The target is a sulfotransferase family protein from a Deltaproteobacteria bacterium.

Target sequence: MTGGESFITVVSGLPRSGTSLMLQMLEAGGLPVLVDTERPADVHNPRGYFEYAAVRALGRDASWICEARGRAIKVIHLLLCALPVEHSYRVILMRRDPLEVVASQTAMLGGDPPGAPSRERLAEIFSAQLDEVVDWLSGRPEFELLQVDFGDAVERPREVAVGVCGFLDRDLDVKAMAAAVDRSLHRQQGEGSV

Starting minibinder sequence: MEDLELLEEVFKKLYDKHVPNDDDDKEFDPLPLTKSEVISVLLLIAYVWFRGSKPLSREEIFEVVENLMEVLWKRYEERR

Backbone model:
Amino acid sequence: MTGGESFITVVSGLPRSGTSLMLQMLEAGGLPVLVDTERPADVHNPRGYFEYAAVRALGRDASWICEARGRAIKVIHLLLCALPVEHSYRVILMRRDPLEVVASQTAMLGGDPPGAPSRERLAEIFSAQLDEVVDWLSGRPEFELLQVDFGDAVERPREVAVGVCGFLDRDLDVKAMAAAVDRSLHRQQGEGSV
Amino acid sequence: MEDLELLEEVFKKLYDKHVPNDDDDKEFDPLPLTKSEVISVLLLIAYVWFRGSKPLSREEIFEVVENLMEVLWKRYEERR
């Protein structure tokens, strides 16, 4: 039946790396998502952020984590190390050109933070953070990892969807997953490109 | 803008709580990072994570900042 499917699917990455897009794909494919309405859709994420507010306290309170079994949840890269060791996780880590990530983040802020290093330096730091996260996950048996390039999800969504379904050992609706990407891109109108 | 200044002040205070005053600023992260760089990265992540249609209260901002710093500090200690 589904005894081996009690793991938690975690969509992770830097803020603005395509984590919401991946959750949209998973939901469209038929995987339940654990989200709330605390952060409504806006111009930056017209289809919503796909967040669960309890995650922000994950390092201090993970009593809710069992509710994520058999579901997908968004956890930013820095909080992956705070996930309780008693559960099994399959992490889909979204990767995106770090300069594009920084550009999207600063657009949300309306400019650079005071005293911030250059955008190129921020991109280096974020890239190193992700590499460290990948290394940390590889040393821990409770995690399985799939890295997904944001550009691949945009350009070849069906191939990405097939790979994700294989990684999750689930027979999700690949056509619906790919269609979710097309709808999301139409609404975002090429943010950060032209 | 005032929210960013407040958030920066809170991160600096919490950084000083967890990082010894005089010698560890370059070994907090896999890259050699200054205190300023650590704080700027955490500001950007935290602010983007909260930036939405509903501003958080000062208490909610402090809670998330404290949690992020505690998680990062724990990883730093595990790698020493």

All structures and binding changes described here are computational predictions, not experimental observations.

Valine in place of the binder's Leu68 is predicted to be severely damaging. Leucine packs against target Leu79, whereas the variant cannot be placed on the target with confidence. The shorter, branched valine may fail to fill this hydrophobic spot or may weaken the binder's third helix.

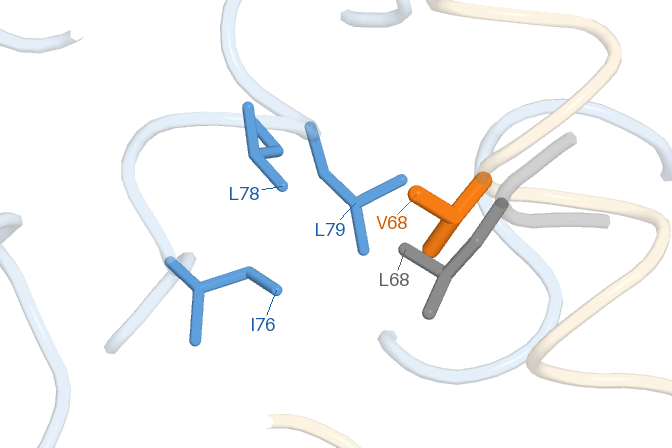
Valine in place of Leu68 near target Ile76, Leu78 and Leu79, with the old side chain gray, the new one orange and target residues blue. These views use one predicted model apiece and draw its polar contacts as dashes; some don't hold up in repeat predictions, and the text doesn't count them.

Valine in place of Leu44, isoleucine in place of Phe50 and glutamate in place of Arg51 leave predicted binding essentially unchanged. Val44 keeps target Gln105 and Leu109 but loses Phe126, Ile50 leaves target Arg56, and Glu51 rests on target Met108 without arginine's hydrogen bond. These contacts seem dispensable in this combination, and the parent sequence stays.

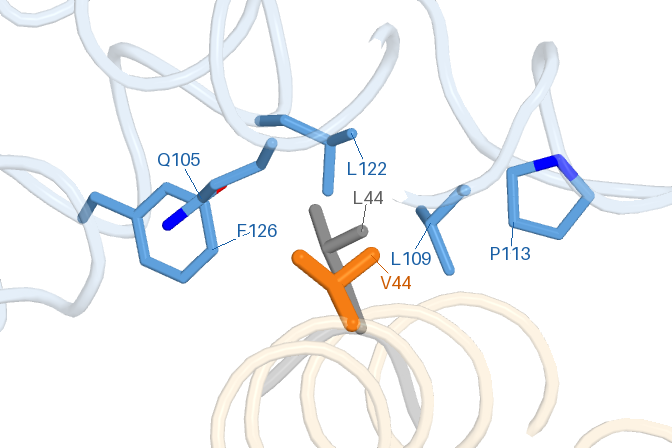
Valine in place of Leu44, with target Gln105, Leu109, Pro113, Leu122 and Phe126.

With isoleucine in place of Leu44, valine in place of Tyr47 and threonine in place of Val64, the binder is predicted to bind better. In the second helix, Ile44 exchanges target Phe126 for Leu122, and Val47 still covers target Leu109. The hydroxyl of Thr64 adds a hydrogen bond to target Arg56. Either the repacking or the new bond could be responsible, and all three mutations enter the parent sequence.

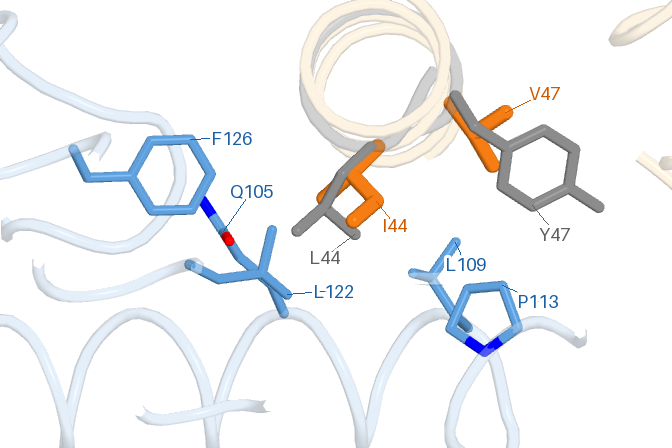
Isoleucine in place of Leu44 and valine in place of Tyr47, with target Gln105, Leu109, Pro113, Leu122 and Phe126.

Valine in place of Pro30, glutamate in place of Lys54 and valine in place of Glu60 are together computed to be unfavorable. Val30 preserves the loop's packing on target Ala128 and Glu132. However, Lys54's salt bridge to target Glu38 and Glu60's to target Arg56 both disappear, a plausible source of the loss.

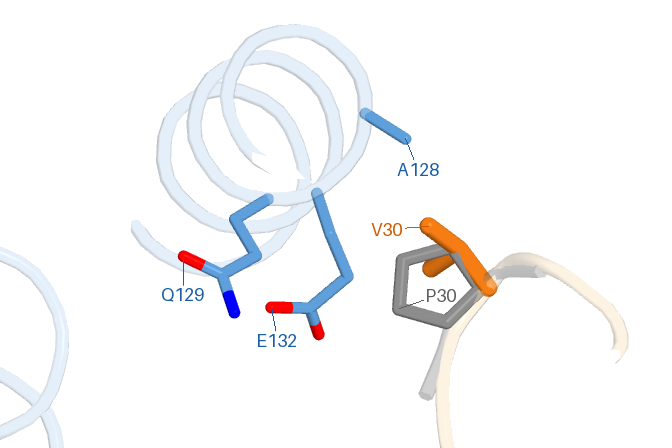
Valine in place of Pro30, with target Ala128, Gln129 and Glu132.

Arginine in place of Ser53 is predicted to impair binding greatly. The small loop serine only grazes target Glu51. Arginine pairs with that glutamate but brings positive charge close to target Arg39 and Arg56, and the binder's Glu60 loses its salt bridge. Repulsion probably outweighs the new pairing.

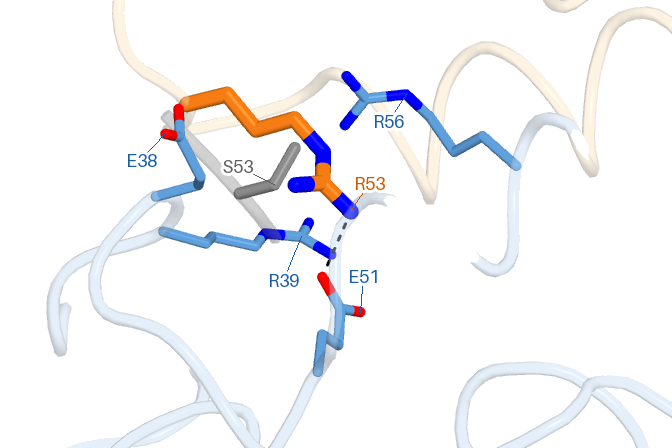
Arginine in place of Ser53, with the old binder overlaid on the new pose, near target Glu38, Arg39, Glu51 and Arg56.

Predicted binding is reduced by serine in place of Asp29, asparagine in place of Leu31 and isoleucine in place of Val41. Asp29 has little contact to lose, and Ile41 adds packing on target Phe126. The likelier cost is at Leu31, which lies across target Glu124, Ile125 and Ala128, while the polar asparagine merely brushes Ala128.

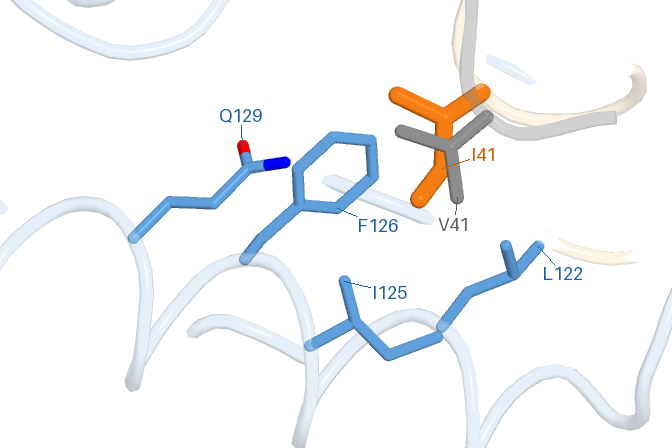
Isoleucine in place of Val41, with target Leu122, Ile125, Phe126 and Gln129.

Glutamate in place of the binder's Leu56 is predicted to be damaging. This loop leucine packs against target Arg56, but glutamate finds no stable partner despite its complementary charge. Nonpolar contact with the arginine appears more useful here.

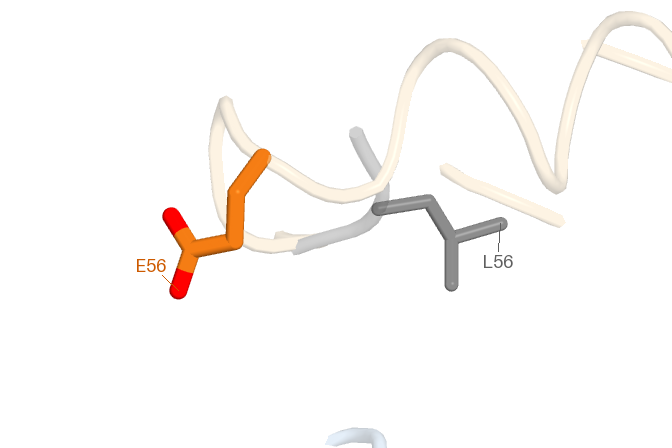
Glutamate in place of Leu56, with the old binder overlaid on the new pose and no target residue near enough to draw.

Glutamate in place of Gly52 is predicted to be advantageous. Glycine makes only glancing contacts from the loop after the second helix, whereas glutamate reaches target Arg16 and Lys74 and forms salt bridges with both. These apparently outweigh the nearby negative charge of target Glu51. The mutation joins the parent sequence.

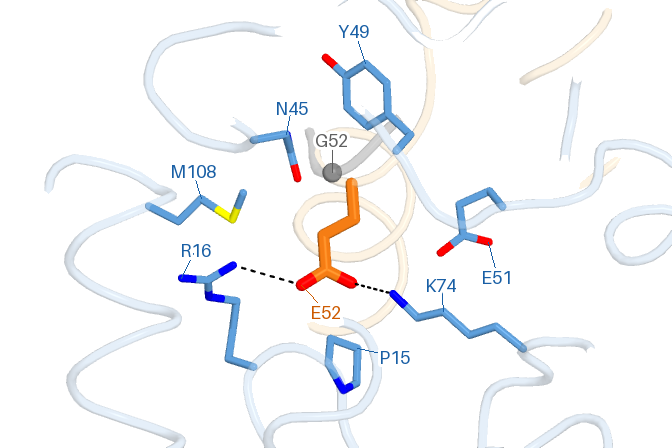
Glutamate in place of Gly52, with target Pro15, Arg16, Asn45, Tyr49, Glu51, Lys74 and Met108.

A variant with glutamine in place of Glu37 and phenylalanine in place of Arg75 is predicted to bind worse. Gln37 stays on target Pro117 but gives up the salt bridge to Arg121. Phe75 keeps the packing on target Cys81 and Trp136 but cannot pair with Glu132. Either mutation could be responsible.

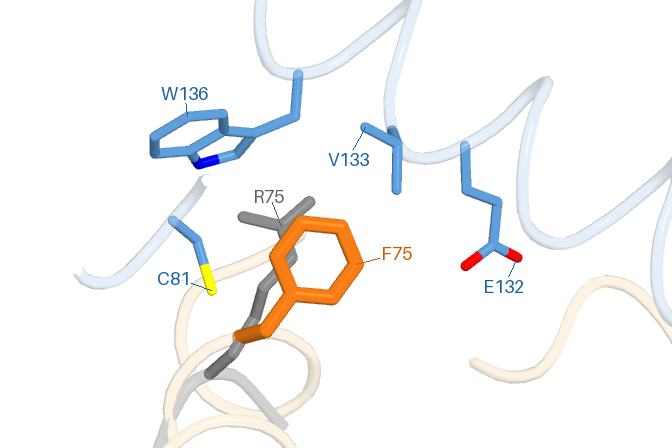
Phenylalanine in place of Arg75, with target Cys81, Glu132, Val133 and Trp136.

Threonine in place of Asp3 and glycine in place of Arg51 are predicted to improve binding. Thr3 just reaches target Leu109, and Gly51 gives up arginine's packing and hydrogen bond with target Met108. Meanwhile, the binder's first helix gains contacts along a target loop, with Leu4 on Gly110 and Gly111, and Leu7 on Pro114. This adjusted fit may explain the gain, and both mutations pass into the parent sequence.

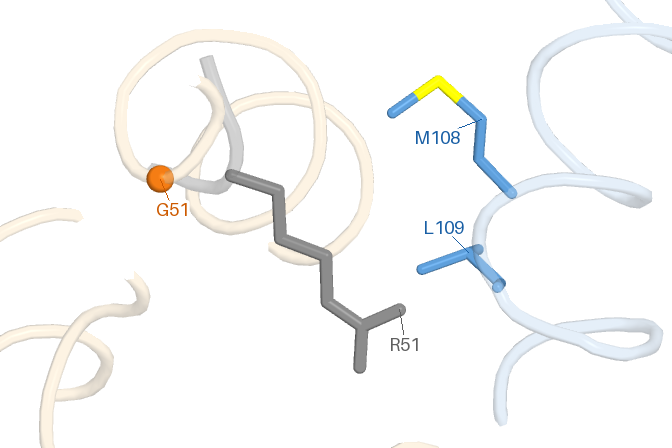
Glycine in place of Arg51, with target Met108 and Leu109.

Phenylalanine in place of Leu72 with leucine in place of Arg79 is computed to be unfavorable. Despite its size, Phe72 loses leucine's contact with target Leu78, and Leu79 in the binder touches target Glu132 without forming a salt bridge. The first helix also loses its newly gained contacts, so several causes are possible.

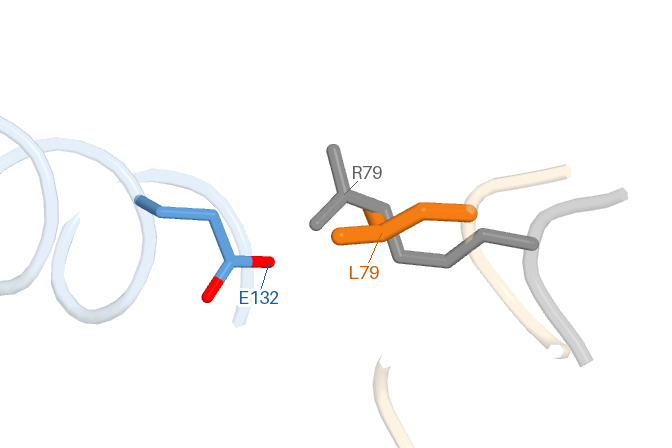
Leucine in place of Arg79, with target Glu132.

For arginine in place of Leu31 and leucine in place of Arg75, predicted binding is reduced. Arg31 trades packing on target Ile125 and Ala128 for a position near the like-charged Arg121. Leu75 retains only target Cys81, and neither it nor the binder's Arg79 pairs with target Glu132. Both variants that make position 31 polar fare worse, though neither isolates that change.

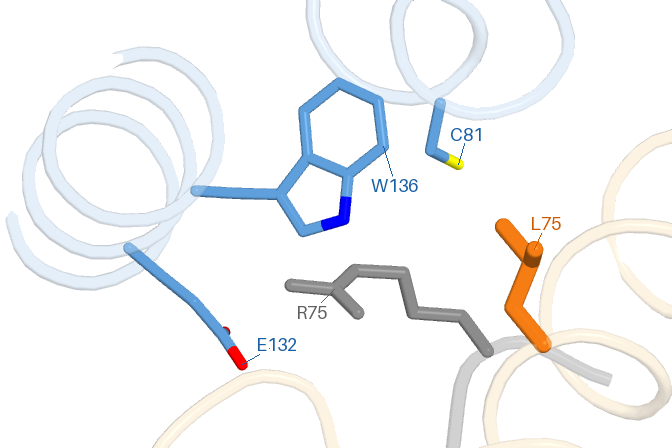
Leucine in place of Arg75, with target Cys81, Glu132 and Trp136.

Proline in place of Leu72 is predicted to impair binding severely. Leucine packs on target Leu78, but the variant yields no reliable binding arrangement. Proline lacks a backbone amide hydrogen and probably distorts the third helix, besides removing the leucine contact.

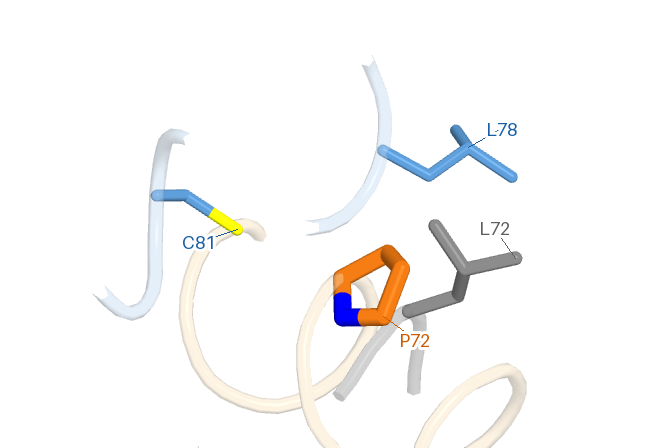
Proline in place of Leu72, with target Leu78 and Cys81.

Isoleucine in place of Arg75 is predicted to be tolerated, with no clear gain, so the parent sequence keeps arginine. Isoleucine holds on to target Cys81 while losing Trp136 and the salt bridge to Glu132. That bridge therefore seems nonessential, which points toward the accompanying mutations in the earlier variants at this position.

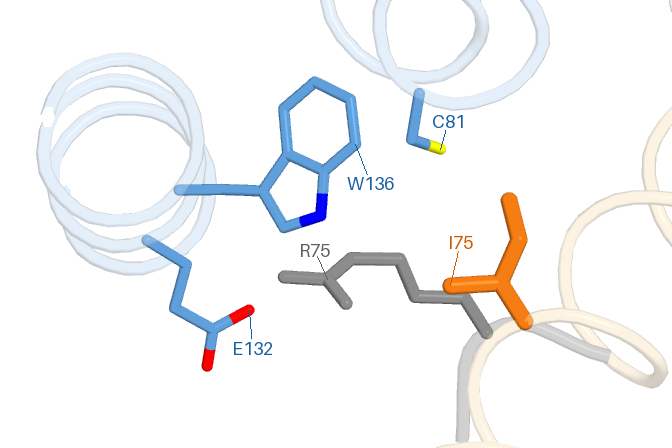
Isoleucine in place of Arg75, with target Cys81, Glu132 and Trp136.

Leucine in place of Glu37 and alanine in place of Leu43 are predicted to be damaging. Leu37 preserves packing on target Pro117 and Ile125 but cannot pair with Arg121, while Ala43 loses only a faint contact with target Pro114. As with glutamine at position 37, the missing charge is a likely but unproven cause.

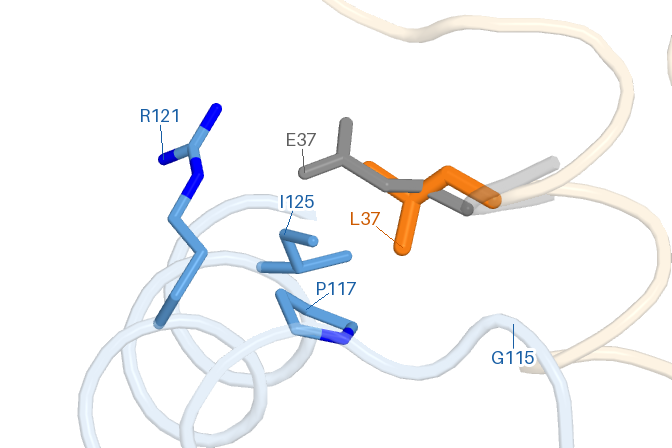
Leucine in place of Glu37, with target Gly115, Pro117, Arg121 and Ile125.

With aspartate in place of Glu8, proline in place of Leu33 and lysine in place of Arg75, the binder is predicted to bind worse. The shorter Asp8 nearly loses target Pro114, Pro33 still meets target Ile125, and Lys75 keeps target Cys81 and Trp136 but not the Glu132 salt bridge. These modest contact changes do not clearly explain the result.

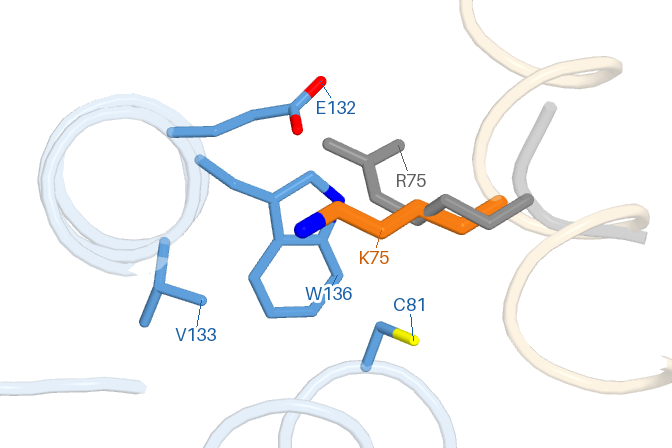
Lysine in place of Arg75, with target Cys81, Glu132, Val133 and Trp136.

The best design carries Thr3, Ile44, Val47, Gly51, Glu52 and Thr64. It is predicted to bind far better than the starting sequence, with a confidently modelled interface.

Final sequence: METLELLEEVFKKLYDKHVPNDDDDKEFDPLPLTKSEVISVLLIIAVVWFGESKPLSREEIFETVENLMEVLWKRYEERR

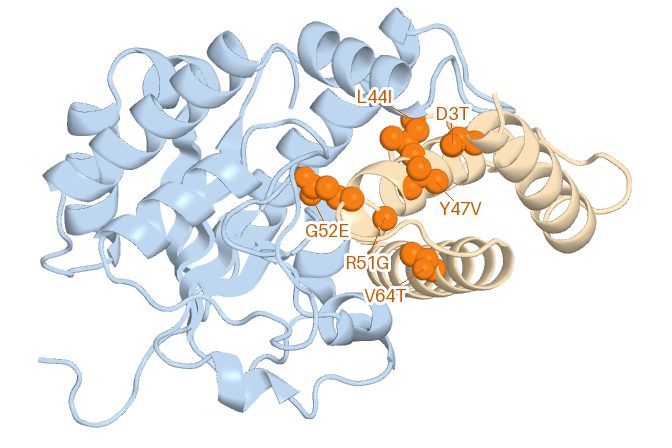
The final complex, with the target pale blue, the binder pale orange and side chains that differ from the start as orange spheres.

The predictions favor a hydrophobic center supplied by the binder's second helix. Ile44, Val47 and Val48 cover the target around Gln105, Met108 and Leu109, while Ile45, Trp49 and Phe50, the first two never varied, gather around target Ile76. The third helix does best with leucines at 68 and 72, against target Leu79 and Leu78. Nonpolar side chains also suit binder position 31, on target Ile125 and Ala128, and position 56, where leucine outperforms glutamate.

Around this center, the predictions favor acidic residues that reach the target's positive charges: Glu52, which pairs with target Lys74 in the final model, and probably Glu37, opposite target Arg121. A small polar residue suits binder position 53, while position 75 accepts arginine or isoleucine. They disfavor arginine at 53 and probably at 31, where it approaches target arginines, along with valine at 68 and proline at 72.